# A helical minibinder meets a NifU-like protein

A surface that mixes nonpolar and charged side chains poses a double problem: a binder must cover the greasy parts closely while leaving the charges in contact with water or a suitable partner. Here that surface is a largely helical face of the NifU-like protein from [Eubacterium] brachy, and the partner is a 65-residue minibinder that presents two helices to it.

Target sequence, possibly one domain of the protein: MGETINNIKAILDQIRPFLQRDGGDIEFVEYIEDKKTVVVKLQGACSGCPGAQMTLKGVVENVMKEALPEDVQYVEAVAF

Starting binder: SRELKKKVFRAMIRVFRSMLKAPSESSRRLLRRLLDFIRERVEEFKDEDEELVRLFLDALKEANQ

Predicted complex (target, then binder):
């Protein structure tokens, strides 16, 4: 459990520069183990286009699934 | 954590290639950001993992066509 969360945070740190190039950021909120779901907060200077936010969520989700295939299957984004 | 970095790099390349195959207006700007991210990091792995470098070069070739 703690090792998985540390790996999730390390993955987010690796992709944060990708998000920051357009003023975005990503923050770990929680990991729901029985649903294999990582909850994150996506912050960005994007124009607020829902399609762009969904695409970014998909990128983060695919990265998590590839890196931690036995521990993560979904990524959900929450708004402030 | 070195293996985790490789997995993330591979995943980013795969995402980039997938978006190239089904391009949209919303994805065009993101494609450039993905390519820049991958290009910046490939130097970290070029002496260690020939398969990852080859995967990147294939993705770059596809992007230029």

All structures and outcomes here are computed, from predicted complexes assessed at their interface, and none is measured. Each candidate makes one change to the working design, the best binder so far, and is compared with it.

## 1. Leucine in place of Lys7

Think of leucine in place of Lys7 as a downgrade to predicted binding. Both side chains rest against the target's Ala67 from the binder's first helix, so leucine gives up a charge and finds no new partner. Elsewhere, binder Met12 loses touch with target Val63, while binder Phe37 gains target Pro17 and Arg21. These mixed shifts leave the cause unclear. Lysine stays.

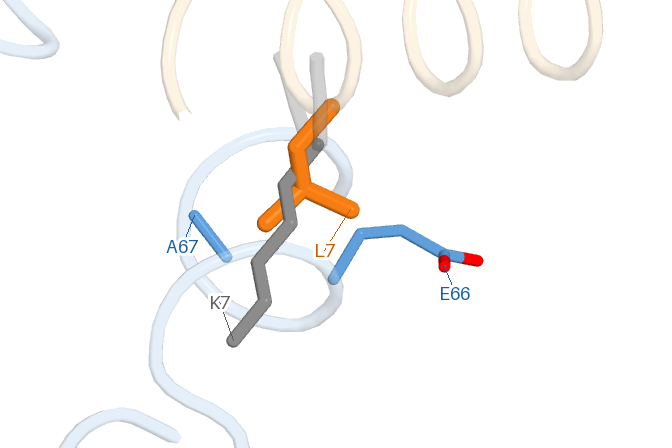
Leucine in place of Lys7 near target Glu66 and Ala67, with the old side chain gray, the new one orange and the target's residues blue. In every panel, a dashed line is a polar contact in that particular model; some don't hold up in repeat predictions, and the text doesn't count them.

## 2. Methionine in place of Leu30

The bottom line on methionine in place of Leu30 is that predicted binding is essentially unaffected. From the second helix, leucine meets the target's Thr55 and Leu56. Methionine keeps both and also reaches Phe18 and Val59, but its greater flexibility may make it costlier to hold still. Leucine is retained.

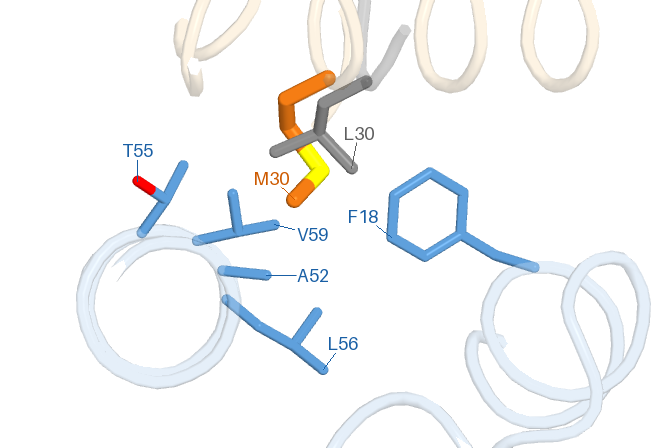
Methionine in place of Leu30, with target Phe18, Ala52, Thr55, Leu56 and Val59.

## 3. Threonine in place of Asp36

The sequence with threonine in place of Asp36 is predicted to bind about as tightly as the working design. Either residue, on the second helix, only grazes the target's Arg21. Aspartate forms no salt bridge here, so removing its charge probably sacrifices little. The change is not kept.

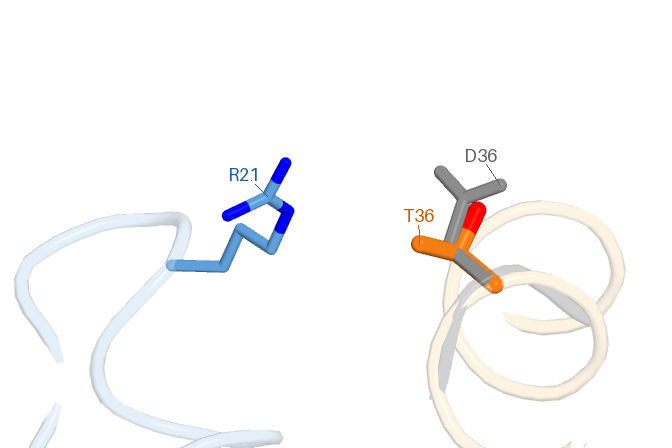
Threonine in place of Asp36, with target Arg21.

## 4. Glutamate in place of Ser27

Relative to the working design, glutamate in place of Ser27 strengthens the predicted association. Serine, on the second helix, has no lasting contact with the target, and glutamate merely brushes its Thr55. So faint a contact does not explain the gain, though glutamate's greater preference for helices could contribute. Glu27 enters the working design.

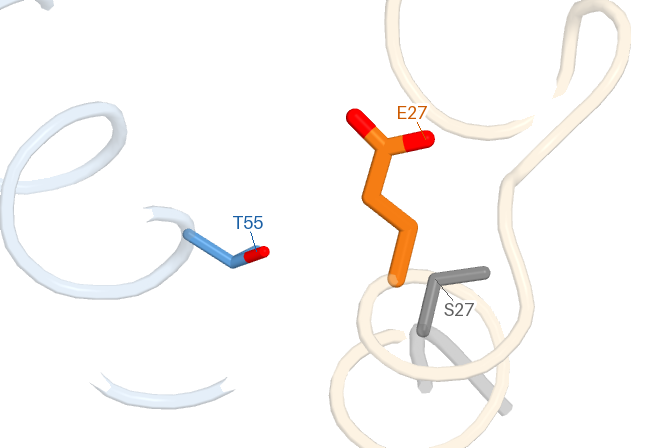
Glutamate in place of Ser27, with target Thr55.

## 5. Lysine in place of Arg14

With lysine in place of Arg14, the binder's predicted affinity holds steady. Arginine, on the first helix, lies against the target's Glu66 and forms a salt bridge with it. Lysine loses the close packing but preserves the bridge, suggesting that either positive group serves. Arginine remains.

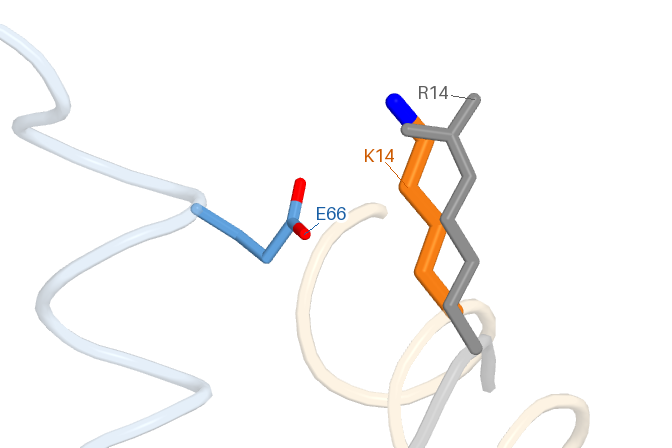
Lysine in place of Arg14, with target Glu66.

## 6. Isoleucine in place of Phe37

Isoleucine in place of Phe37 amounts to a large downgrade in predicted binding. Both residues touch the target's Phe18 from the second helix, but a compact, branched side chain probably covers that ring less well than another aromatic ring does. Binder Arg33 also loses its hydrogen bond to the backbone of Phe18, although binder Arg41 gains contact with target Gln14. Phenylalanine stays.

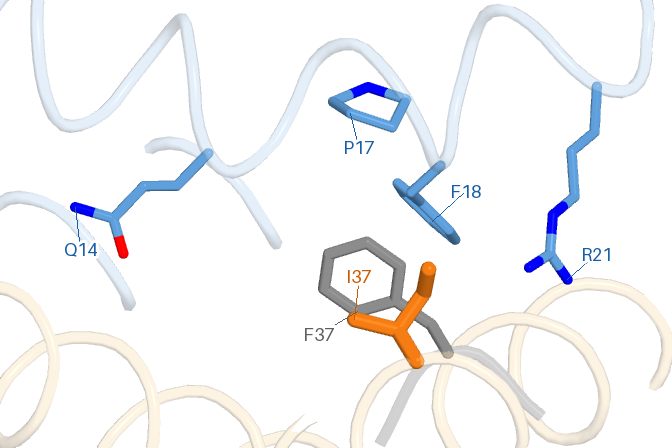
Isoleucine in place of Phe37, with target Gln14, Pro17, Phe18 and Arg21.

## 7. Glutamate in place of Arg41

For glutamate in place of Arg41, the verdict is little difference in predicted binding. Arginine, on the second helix, skims the target's Pro17, and glutamate makes no persistent contact. Although a few other contacts rearrange, tolerance of a full charge reversal suggests that this position is peripheral. The working design keeps arginine.

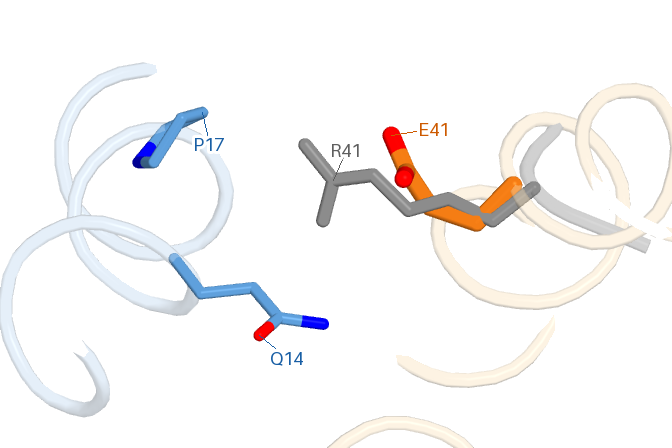
Glutamate in place of Arg41, with target Gln14 and Pro17.

## 8. Lysine in place of Leu4

The sequence carrying lysine in place of Leu4 is expected to bind more loosely. Early in the first helix, leucine nestles against the target's Asn7 and Ile11. Lysine exchanges this packing for a hydrogen bond to Asn7, and binder Lys7 gains one to the backbone of target Ala67. Such bonds compete with water and apparently do not repay the uncovering of Ile11. The change is dropped.

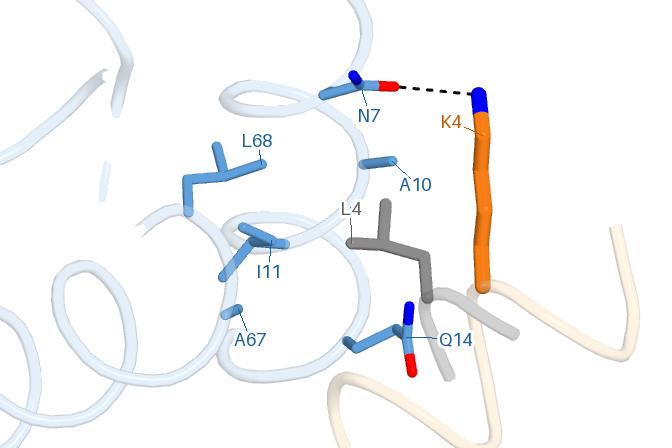
Lysine in place of Leu4, with target Asn7, Ala10, Ile11, Gln14, Ala67 and Leu68.

## 9. Glutamine in place of Ser26

Compared with the working design, glutamine in place of Ser26 leaves the modelled association much as it was. Serine, on the second helix, forms a hydrogen bond with the target's Thr55, whereas the longer glutamine leans on Gly51. One modest contact seems to substitute for another. Serine is retained.

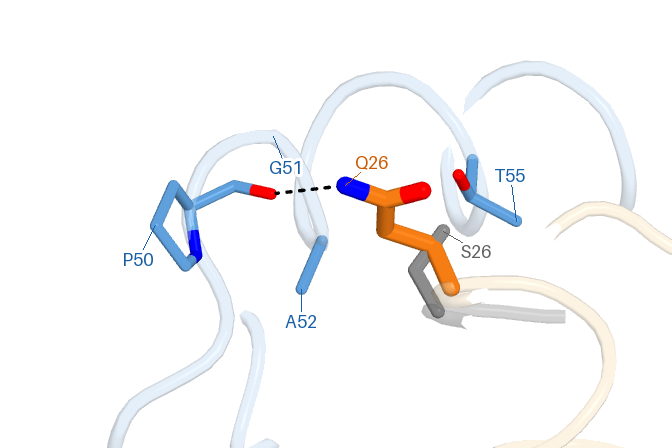
Glutamine in place of Ser26, with target Pro50, Gly51, Ala52 and Thr55.

## 10. Valine in place of Phe37

When the binder has valine in place of Phe37, its predicted affinity falls. Valine still touches the target's Phe18, and binder Arg33 again loses its hydrogen bond to that residue's backbone. Both branched replacements thus fall short of the aromatic ring, though the contacts do not reveal why valine costs less than isoleucine. Phe37 stays.

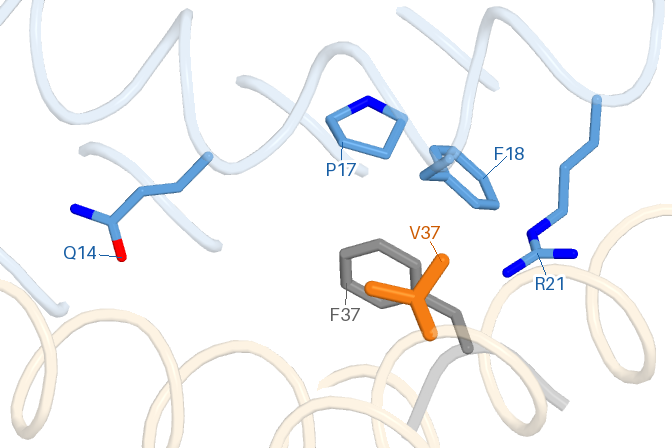
Valine in place of Phe37, with target Gln14, Pro17, Phe18 and Arg21.

## 11. Tyrosine in place of Leu30

Think of tyrosine in place of Leu30 as neutral for predicted binding. It keeps leucine's contacts with target Thr55 and Leu56 and adds Phe18 and Ala52. Binder Ser26 gains a hydrogen bond to the backbone of target Gly51, while binder Arg33 loses its bond to the backbone of Phe18. Gains and losses may cancel, and losing that Arg33 bond is evidently not always costly. Leucine remains.

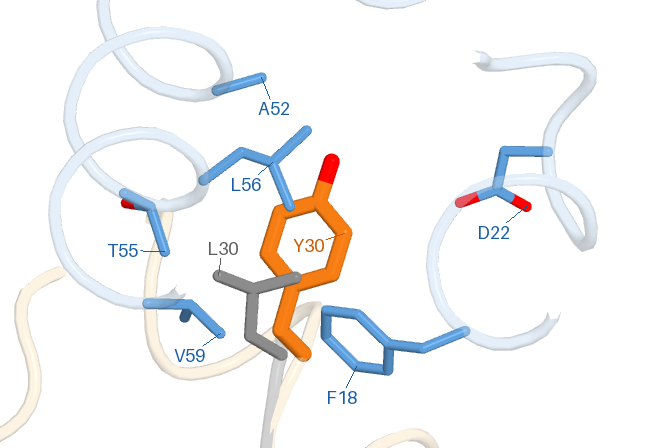
Tyrosine in place of Leu30, with target Phe18, Asp22, Ala52, Thr55, Leu56 and Val59.

## 12. Phenylalanine in place of Leu30

The upshot of phenylalanine in place of Leu30 is poorer predicted binding. The ring adds target Phe18 and Val59 to Thr55 and Leu56, just as methionine does, but binder Met12 parts from target Val63. A rigid ring aimed toward Val59 may disturb the fit elsewhere. Bulk alone is an unlikely cause, since tyrosine is tolerated. The change is set aside.

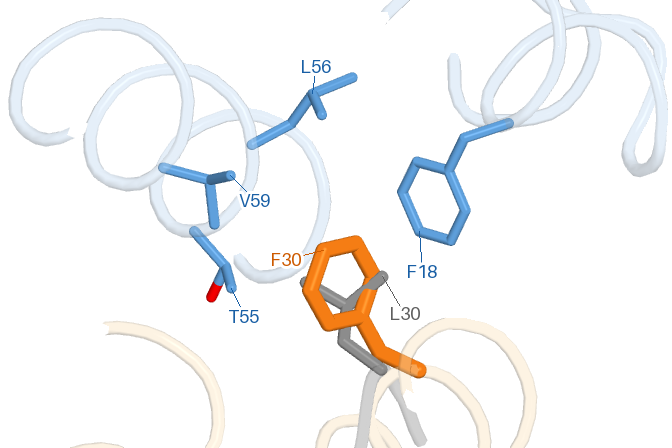
Phenylalanine in place of Leu30, with target Phe18, Thr55, Leu56 and Val59.

## 13. Asparagine in place of Leu30

The sequence containing asparagine in place of Leu30 is predicted to hold the target more loosely. Asparagine keeps target Thr55 but loses Leu56. Binder Arg33 also lets go of target Phe18, and binder Met12 of target Val63. A short polar amide is plausibly a poor cover for this nonpolar patch. Leu30 stays.

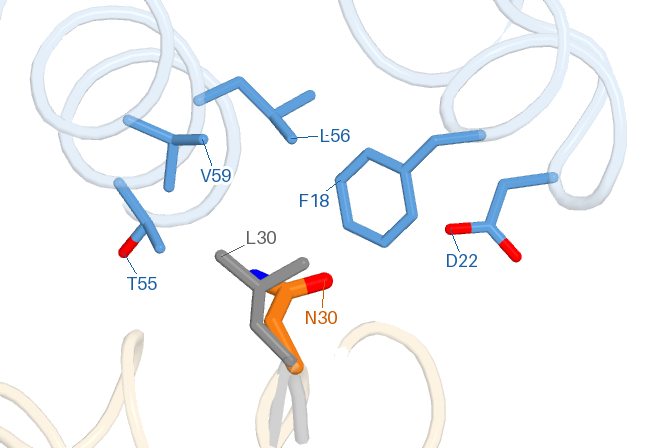
Asparagine in place of Leu30, with target Phe18, Asp22, Thr55, Leu56 and Val59.

## 14. Phenylalanine in place of Leu4

Against the working design, phenylalanine in place of Leu4 strengthens the computed association. The ring preserves contact with target Asn7 and Ile11 and extends to Ala10 and Leu68. Binder Lys7 gains a hydrogen bond to the backbone of target Ala67, but that bond also appears with lysine at position 4, so broader nonpolar coverage is the likelier explanation. Phe4 joins Glu27 in the working design.

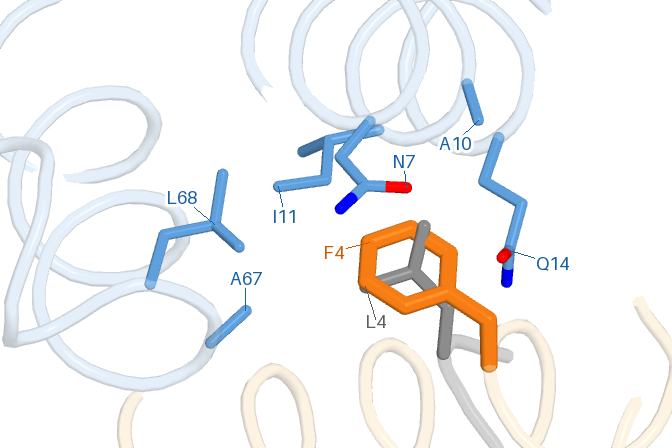
Phenylalanine in place of Leu4, with target Asn7, Ala10, Ile11, Gln14, Ala67 and Leu68.

## 15. Glutamine in place of Met12

With glutamine in place of Met12, predicted affinity falls. Methionine now reaches from the first helix to the target's Gln14, Ile15 and Val63, of which glutamine retains only Val63. The two side chains are similar in length, so the likely problem is an amide where nonpolar neighbours suit a thioether. Methionine is kept.

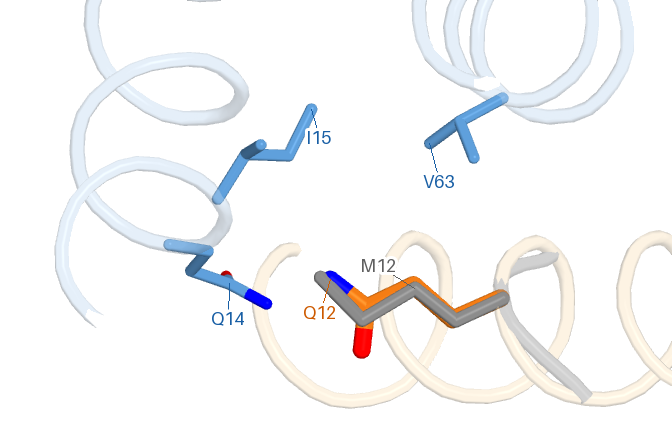
Glutamine in place of Met12, with target Gln14, Ile15 and Val63.

## 16. Isoleucine in place of Leu34

Isoleucine in place of Leu34 counts as a severe downgrade to predicted binding. On the second helix, it keeps leucine's contact with target Phe18 and adds Val59. On the first, however, Met12 loses target Gln14 and Ile15, and Ala11 trades target Ala67 for Val63. Since the two residues are isomers, shape is the probable cause: branching next to the backbone may alter how both helices settle. Leucine stays.

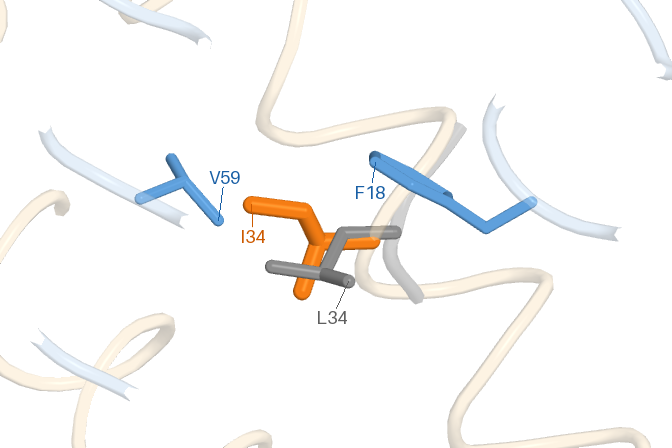
Isoleucine in place of Leu34, with target Phe18 and Val59.

## 17. Arginine in place of Leu34

The bottom line on arginine in place of Leu34 is much poorer predicted binding. Arginine still meets target Phe18 and even forms a salt bridge with Asp22, but the binder shifts on the target. Its Lys5 and Met12 lose target Gln14, and its Ala11 loses target Ala67. As with isoleucine, a local gain accompanies losses on the other helix, suggesting that leucine's fit helps seat the whole binder. Leu34 remains.

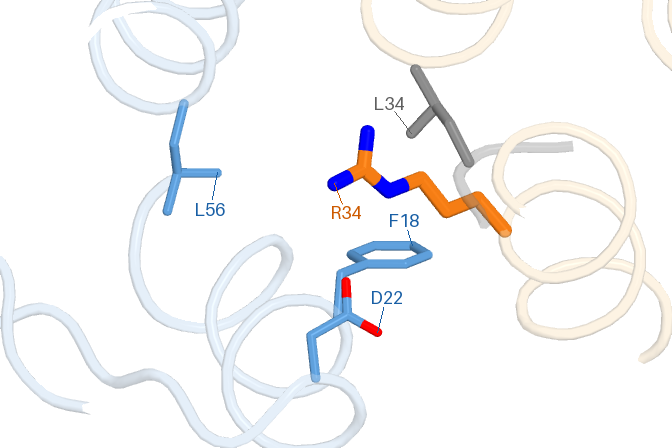
Arginine in place of Leu34, with target Phe18, Asp22 and Leu56.

## 18. Arginine in place of Ser18

The sequence with arginine in place of Ser18 is predicted to bind more tightly. Serine, on the first helix, makes no sustained contact, whereas arginine is long enough to form a salt bridge with the target's Glu66. Binder Val15 also gains Glu66, and binder Leu34 gains target Val59. The new pairing and packing apparently outweigh the loss of a salt bridge between binder Glu40 and target Arg21. Arg18 is carried forward.

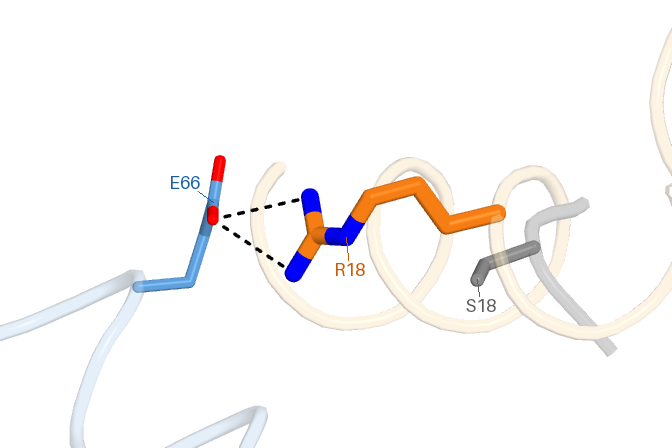
Arginine in place of Ser18, with target Glu66.

## The resulting design

The best design is candidate 18, which combines Phe4, Arg18 and Glu27. Its predicted binding is far better than that of the starting binder, and its interface is modelled with confidence.

Final sequence: SREFKKKVFRAMIRVFRRMLKAPSESERRLLRRLLDFIRERVEEFKDEDEELVRLFLDALKEANQ

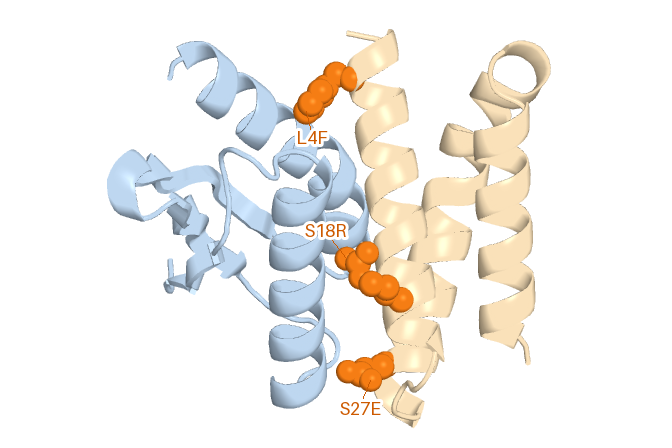
The whole final complex, with the target pale blue, the binder pale orange and the side chains that differ from the start as orange spheres.

## What this target wants from a binder

The predictions favor closely fitted nonpolar side chains around the target's Phe18. On the binder's second helix, that means an aromatic ring at position 37 and leucine at 34. Position 30, which also covers target Thr55 and Leu56, accepts leucine, methionine or tyrosine.

On the first helix, they favor phenylalanine at position 4, over target Ile11 and Leu68, and methionine at 12, against target Ile15 and Val63. Lysine is preferred to leucine at 7. The target's Glu66 invites positive charge: arginine at 18, with arginine or lysine serving at 14. Binder Arg33 pairs with target Asp22, though no candidate tests it directly. Glutamate is favored at 27 for uncertain reasons, while positions 26, 36 and 41 tolerate the replacements tried.

The predictions disfavor polar or charged replacements such as lysine at 4, glutamine at 12, asparagine at 30 and arginine at 34. They also disfavor side chains branched next to the backbone at 34 and 37, and phenylalanine at 30. An added contact is no guarantee of better predicted binding, particularly when contacts on the other helix are lost with it.